Redesigning a nanobody against a nucleotidyltransferase domain protein

The target was a nucleotidyltransferase domain-containing protein from Desulfovibrionales, and the binder was a nanobody of 126 residues. Nothing was tested at the bench; all structures and effects on binding were computed.

Target sequence: MDTQEALALARDYVYRVKQILDYDSAYLFGSYAAGHQDQYSDVDIGIIVSETDENYLNLMKNLYRIRRELDVRIEPHLYIQGHDPLDFAEYVVKSGIRL

Starting nanobody: DVQLVESGGGLVQAGGSLRLSCAASGFTFSDQLMYWGRQAPGKGREWVSGIYPSGRITAYASSVKGRFTISRDNAKNTLYLQMNNLKPEDTALYYCVKQNSDVLVSNASEDEFFYWGQGTQVTVSS

Co-folded model of the target and the binder:
């Protein structure tokens, strides 16, 4: 799978996620975004959210359910603004492709 | 029952090394974002390092970057912090910290979102 195919898959994934989570932004990052992917690479998708009325565990369960329904190579990463003390999201924003 | 048990602290001379361990139980360790935090005498708590569930993505406070390495062994439910080139300002109580999963994202305080262990003392002499 090349970067363009990974982008298409990632955009489908975050479209489905948007139906259940009003996230601020989403990014394809990691090896596919950098062009360093191989046949074993995950499709790393970062989802940045600042506020929701959902429980964190329920959010993660739903993200993995949508992953299972679409493509198990997807690895979702949820970042909560205000609870990201070492700014993990900064890496994703700087290195990723906005979806 | 969540438990985070830190060990590996001690007294070391400046320039030395220590390896901290945190044994975790009472939750699915492999699903959790994990951190090390510390508190120096007379100061507030400070975030040191964090590591994603897979172990592939890490973050560091600028004061420790290049000297400290966070890692995890999900098969052993253990978090590690390798501390090299230690300095007197690294003297602190070091805590293993987990992000709580069963928490409302909006309006959660730091104390609701994070669970801190009991800590292990690191003392760096000049």
């Amino acid at each position: 799978m090349d970067t363009q195919e990974a982008l298409a898959l990632a955009r489908d994934y975050v479209y489905r996620v948007k139906q259940i989570l009003d996230y601020d932004s989403a990014y394809l990052f990691g090896s596919y975004a950098a062009g360093h992917q191989d046949q074993y690479s995950d499709v790393d998708i970062g989802i940045i959210v600042s506020e929701t009325d959902e429980n964190y565990l329920n959010l993660m369960k739903n993200l993995y359910r949508i992953r299972r329904e679409l493509d198990v190579r997807i690895e979702p990463h949820l970042y909560i603004q205000g609870h990201d003390p070492l700014d993990f999201a900064e890496y994703v924003v700087k290195s990723g492709i906005r979806l | 029952d969540v438990q985070l048990v830190e060990s590996g602290g001690g007294l070391v001379q400046a320039g030395g090394s220590l390896r901290l361990s945190c044994a975790a139980s009472g939750f699915t360790f492999s699903d959790q974002l994990m951190y090390w935090g510390r508190q120096a005498p007379g100061k507030g708590r400070e975030w040191v390092s964090g590591i994603y569930p897979s172990g592939r993505i890490t973050a560091y406070a600028s004061s420790v970057k290049g000297r400290f390495t966070i890692s995890r062994d999900n098969a052993k439910n253990t978090l590690y912090l390798q501390m090299n080139n230690l300095k007197p300002e690294d003297t602190a109580l070091y805590y293993c910290v987990k992000q709580n999963s069963d928490v409302l994202v909006s309006n959660a305080s730091e104390d609701e979102f994070f669970y801190w262990g009991q800590g292990t003392q690191v003392t760096v002499s000049s």

Residues are numbered sequentially along each chain, without an antibody numbering scheme. In the starting design, the nanobody's L33 and Y35 (CDR1), W47 (framework), and I57 and A59 (CDR2) gathered around target P85, L86 and F88. In CDR2, Y52 lay against target H77 and Y79, while R56 formed salt bridges with target D42 and D44. CDR3 ran along target T52 to L57, making backbone hydrogen bonds, and its F113 and F114 met target H83 and P85. Each variant was made from the current lead, initially this design, and compared with it.

1. The first variant combined G50W in CDR2 with F113L in CDR3. G50 had grazed target L86 and F88, and F113 had rested on target H83. Applied to this binder, the pair was predicted to be highly detrimental to binding, and it was dropped. No reliable pose emerged. Tryptophan may have been too large for the space above glycine, though the smaller side chain at 113 could also have mattered.

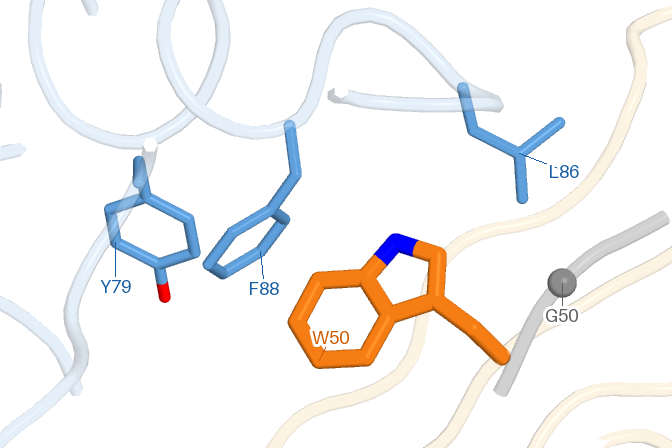
G50W near target Y79, L86 and F88, with the old side chain gray, the new one orange and target residues blue. Dashes in these pictures mark polar contacts in a single prediction; the description keeps to bonds found in a majority of the models.

2. Next came Y35H and G50E. Y35 had covered target P85, L86 and F88, beside G50. According to the structural model, these replacements greatly decreased binding, and the lead stood. The binder could not be placed with confidence. A smaller, more polar ring and a new negative charge probably suited this hydrophobic patch poorly.

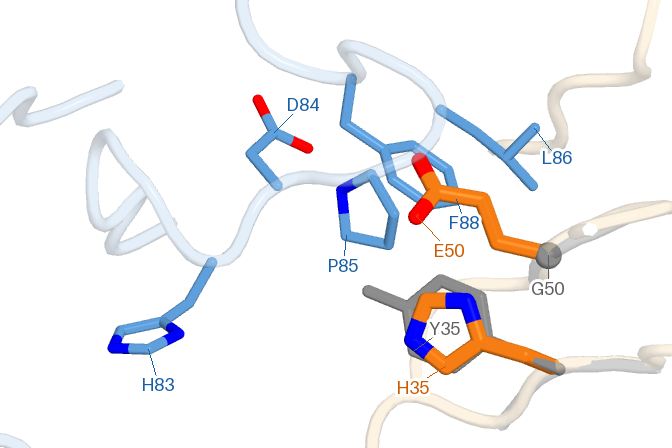
Y35H and G50E laid onto the earlier pose, near target H83, D84, P85, L86 and F88.

3. I57L in CDR2 was paired with S106R in CDR3. I57 had touched target F29 and F88, and S106 had hydrogen-bonded to the backbone of target T52. The complex was predicted to bind more tightly, and this variant became the current lead. L57 additionally reached target Y91, while R106 kept the backbone-to-backbone bond and formed a salt bridge with target D53. Fuller aromatic contact and charge pairing were both plausible contributors.

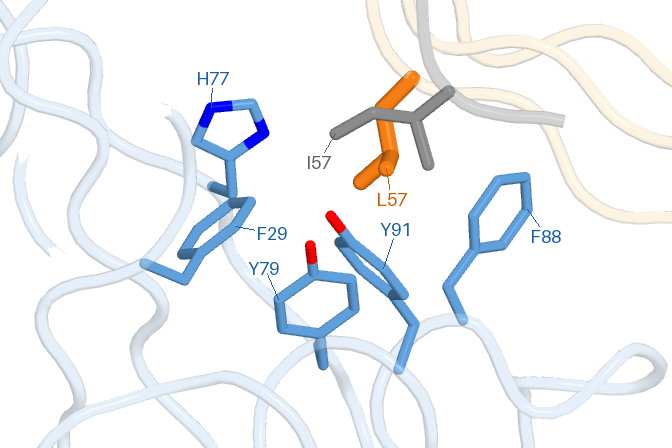
I57L among target F29, H77, Y79, F88 and Y91.

4. This variant carried Y52T, L57S and Q99Y. Y52 had lain against target H77 and Y79, L57 against target F29, F88 and Y91, and Q99 of CDR3 had hydrogen-bonded to target Y56. The predicted binding verdict was steady, so the lead was retained. T52 met target F88, which S57 only brushed, while Y99 contacted target Y56 and bonded to the backbone of target H83. Gains at 99 may have offset losses in CDR2 and elsewhere.

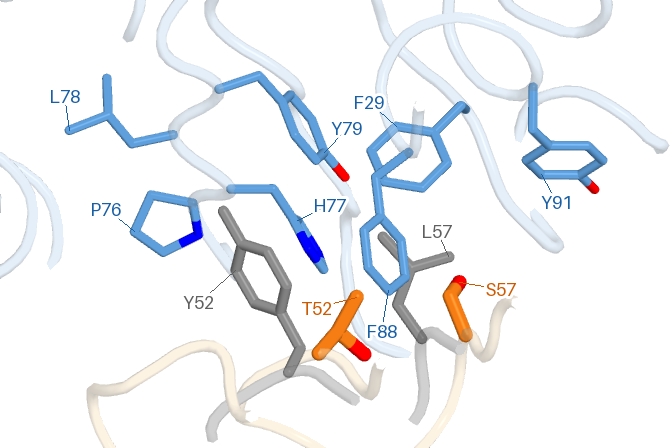
Y52T and L57S near target F29, H77, Y79, F88 and Y91.

5. V105L and R106Y altered neighbors in CDR3. V105 had nestled against target T52, Y56 and I80 with a backbone bond to target E54, and R106 had paired with target D53. For this variant, the modelled interface bound worse, and it was set aside. L105 kept the packing but lacked the backbone bond, and Y106 touched D53 without a salt bridge. The binder's Q99, S101 and D102 also lost contacts, suggesting that the loop had loosened.

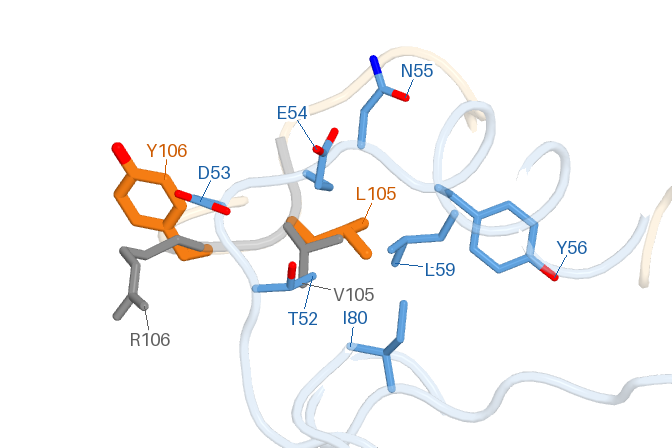
V105L and R106Y beside target T52 to Y56, L59 and I80.

6. A59M, R106H and F114H were introduced together. A59 had touched target F88, R106 had paired with target D53, and F114 had rested on target H83 and P85. Applied to the lead, the set was predicted to be strongly detrimental and was discarded. There was no dependable pose to inspect. Crowding at 59, loss of charge at 106 or a more polar ring at 114 could each have contributed.

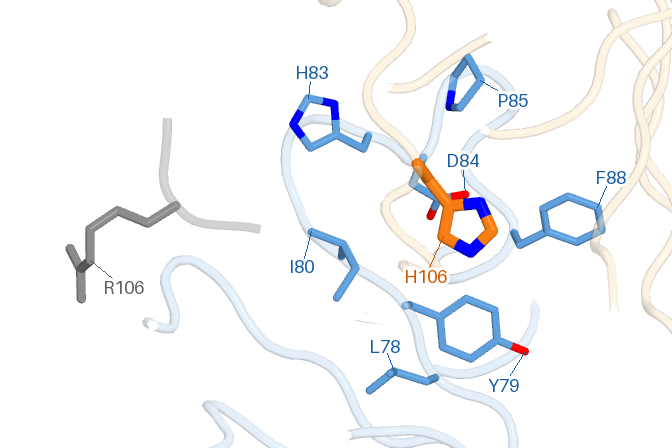
R106H laid onto the earlier pose, with target L78 to I80, H83 to P85 and F88.

7. Q99I was made alone, at the glutamine that had hydrogen-bonded to target Y56. According to the structural model, it increased binding, and it was carried forward. I99 packed against the Y56 ring, the binder's Y52 gained contact with target F29, and its D102 lost a hydrogen bond to target N55. Nonpolar contact with Y56 apparently served better than the polar one, an inference made firmer because only one residue changed.

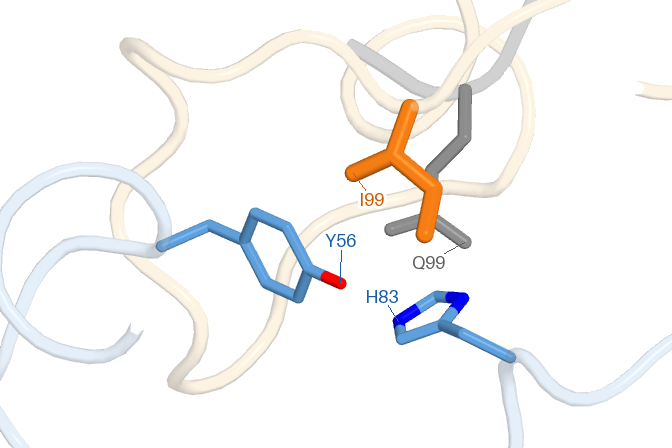
Q99I beside target Y56 and H83.

8. L57Y was combined with S101V in CDR3. The binder's L57 had touched target F88 and Y91, and S101 had lain against target L57, sharing a backbone bond with it. The complex was predicted to bind far less tightly, leaving the lead unchanged. The pose shifted: Y57 met target Y79 and the backbone of target I80, while V101 moved to target Y64. Tyrosine may not have fitted where leucine had, displacing the binder.

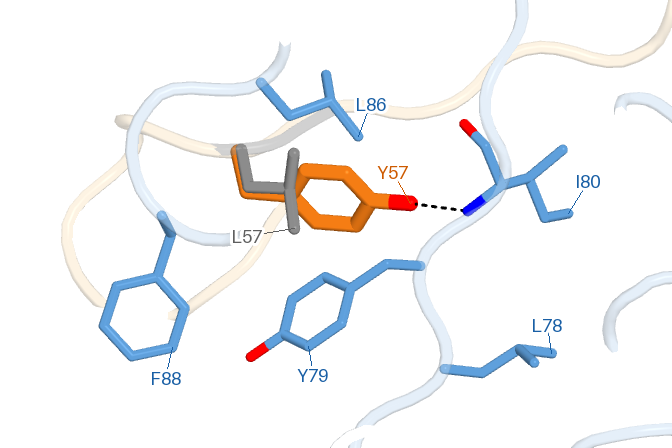
L57Y near target L78, Y79, I80, L86 and F88, with the old binder laid onto the new pose.

9. This variant brought together Y52H, S101V and V105I. Y52 had contacted target F29, H77, Y79 and F88, S101 had met target L57, and V105 had sat against target T52, Y56 and I80. The predicted binding verdict was an improvement, and all three entered the lead. H52 hydrogen-bonded to target H77, V101 made backbone bonds with target Y56 and L57, and I105 reached target E51 and N55 while keeping the E54 backbone bond. Valine and isoleucine favor extended backbones, which may have steadied CDR3. The acceptance of V101 here also pointed toward L57Y as the difficulty in variant 8.

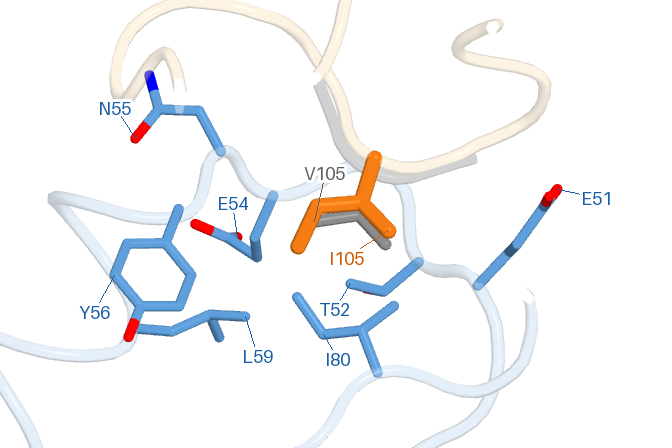
V105I among target E51, T52, E54, N55, Y56, L59 and I80.

10. D102Y and I105L both lay in CDR3. D102 had only skimmed target N55 and L57, and I105 had contacted target E51, T52, N55 and I80. For this variant, the modelled interface bound about the same, and it was not adopted. Y102 leaned on target L57, L105 gave up E51 but kept the E54 backbone bond, and the binder's H52 lost its bond to target H77. Leucine thus seemed tolerable at 105, making R106Y the likelier problem in variant 5.

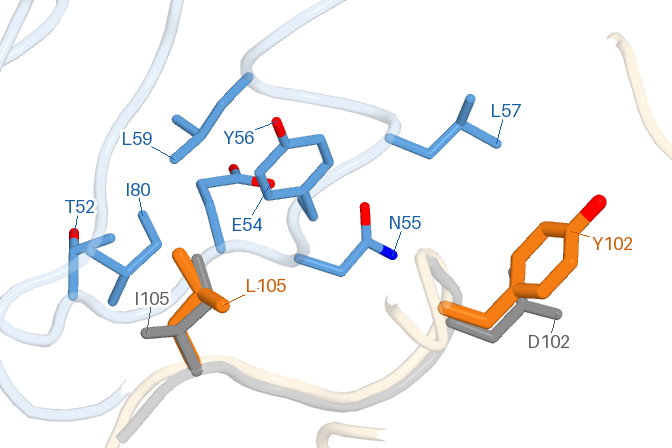
I105L and D102Y along target T52, E54 to L57, L59 and I80.

11. L33M in CDR1 accompanied R56E in CDR2. L33 had pressed against target F88, and R56 had formed a salt bridge with target D42. Applied together, they were predicted to be very detrimental to binding, so the lead stayed. No trustworthy pose was obtained. Flexible methionine may have fitted F88 less well than leucine, but this pair alone could not separate that from the charge reversal.

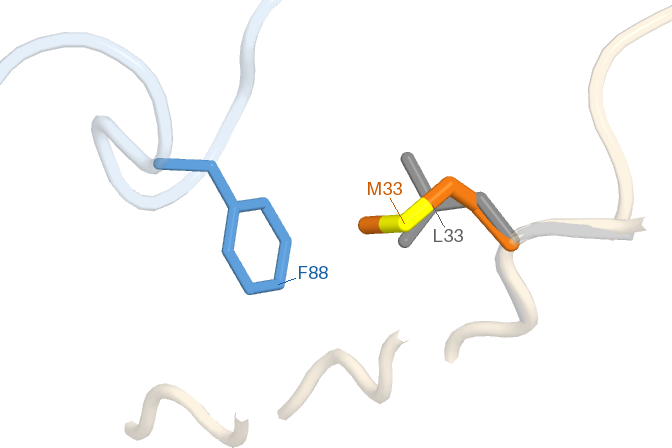
L33M laid onto the earlier pose, beside target F88.

12. S54W changed a CDR2 serine that had lightly touched target E75. According to the structural model, it left binding essentially unaffected, and it was not kept. W54 found no lasting partner, while the binder's R106 gained contact with target T52 and its Y35 lost target F88. Position 54 probably lay too near the rim for extra bulk to help.

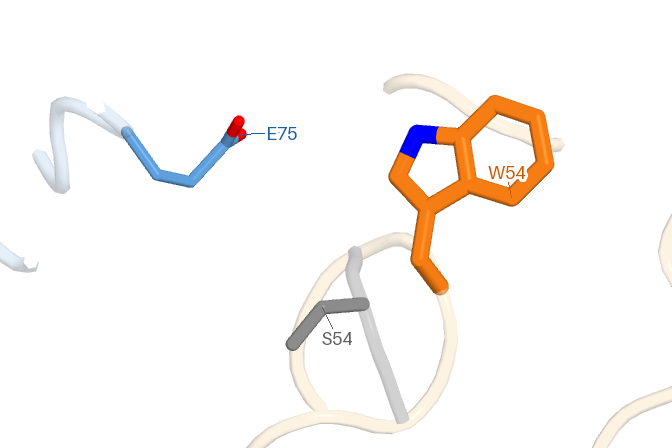
S54W near target E75.

13. G50D, S54G and A108L spanned CDR2 and CDR3. G50 had grazed target L86 and F88, S54 had skimmed target E75, and the backbone of A108 had bonded to target H83. The complex was predicted to bind much less tightly, and the variant was rejected. Its placement was uncertain. Every variant replacing G50 had fared this way, suggesting little room there, although each also carried other changes.

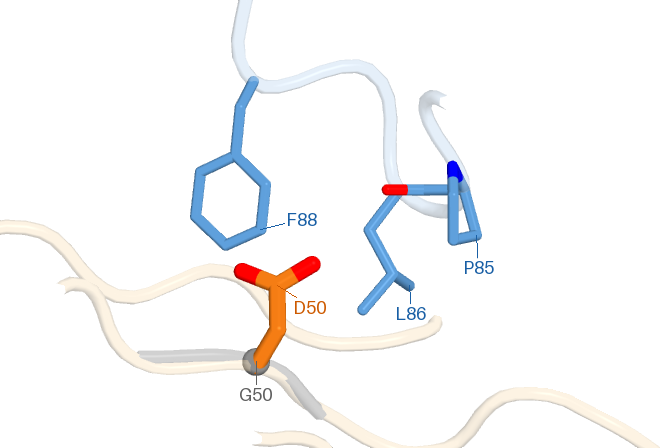
G50D laid onto the earlier pose, near target P85, L86 and F88.

14. L33G was joined by N107S and F114Y in CDR3. L33 had touched target F88, the backbone of N107 had bonded to target E51, and F114 had rested on target P85. The predicted binding verdict was a worsening, and the lead held. Y114 kept P85 and bonded to the backbone of target H83, but G33 and S107 made no persistent contacts. The binder's Y35 also lost target P85 and F88, so removing leucine may have undermined the hydrophobic cluster.

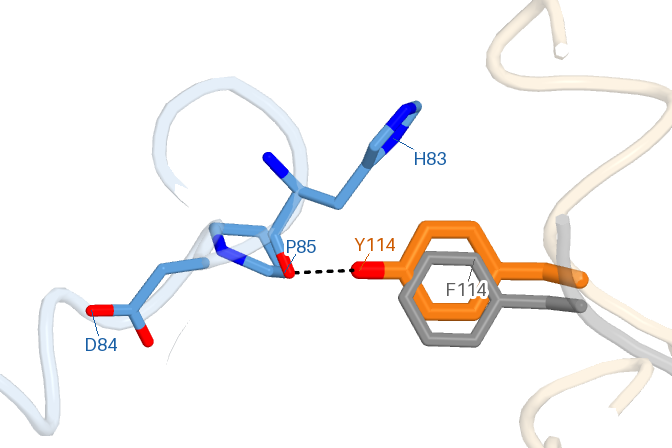
F114Y beside target H83, D84 and P85.

15. R56E was paired with L104I in CDR3. R56 had bridged to target D42, and L104 had lain against target E54. For this variant, the modelled interface bound better, and it became the current lead. E56 had no stable target contact, and I104 met target D53. These contacts did not readily explain the gain. The D42 salt bridge was evidently dispensable, however, which cast suspicion on L33M in variant 11.

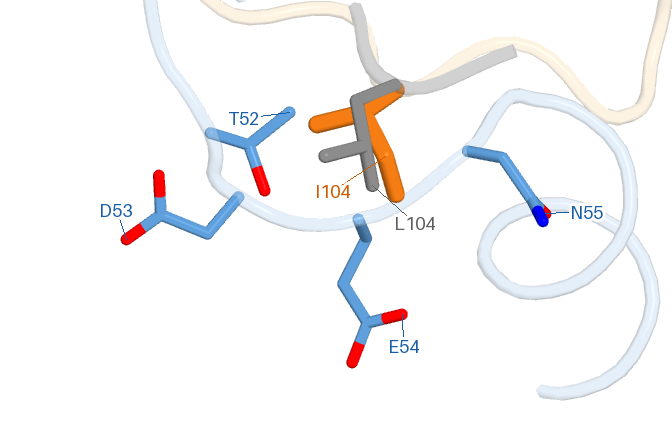
L104I along target T52, D53, E54 and N55.

16. H52P was combined with R106S. H52 had touched target H77, Y79 and F88 and hydrogen-bonded to Y79, while R106 had formed salt bridges with target E51 and D53. Applied to the lead, the pair was predicted to be severely detrimental and was dropped. P52 retained only F88, and S106 bonded to the backbone of target T52 but made no salt bridges. Losing both the ring contacts and the charge pairing probably accounted for the decline.

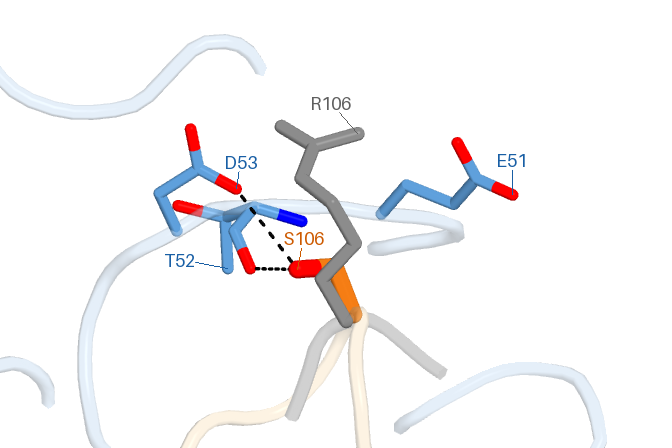
R106S beside target E51, T52 and D53.

Variant 15 was the best design overall, carrying Y52H, R56E, I57L, Q99I, S101V, L104I, V105I and S106R. It had a confidently modelled interface and was predicted to bind far better than the starting design.

Final nanobody: DVQLVESGGGLVQAGGSLRLSCAASGFTFSDQLMYWGRQAPGKGREWVSGIHPSGELTAYASSVKGRFTISRDNAKNTLYLQMNNLKPEDTALYYCVKINVDVIIRNASEDEFFYWGQGTQVTVSS

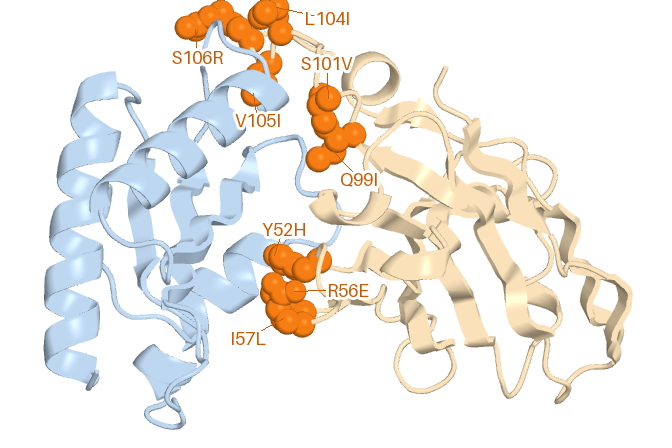
The final complex, with the target pale blue, the binder pale orange and side chains differing from the start as orange spheres.

For this target, the predictions favored hydrophobic cover over its P85, L86 and F88, supplied by the binder's L33, Y35, W47, L57, A59 and F114, with glycine left at 50. A ring capable of hydrogen bonding at binder position 52 suited target H77 and Y79, and the binder's F113 covered target I80 and H83. In CDR3, they favored branched nonpolar side chains at 99, 101 and 105, facing target Y56, L57 and I80, with backbone pairing preserved and arginine at 106 beside acidic target E51 and D53. Binder positions 54, 56 and 102 appeared more permissive.

The predictions argued against bulk or charge at binder position 50, tyrosine at 57, and giving up L33 or R106. Those cautions were inferred from combined replacements, and of the changes retained, only Q99I was shown to improve predicted binding by itself.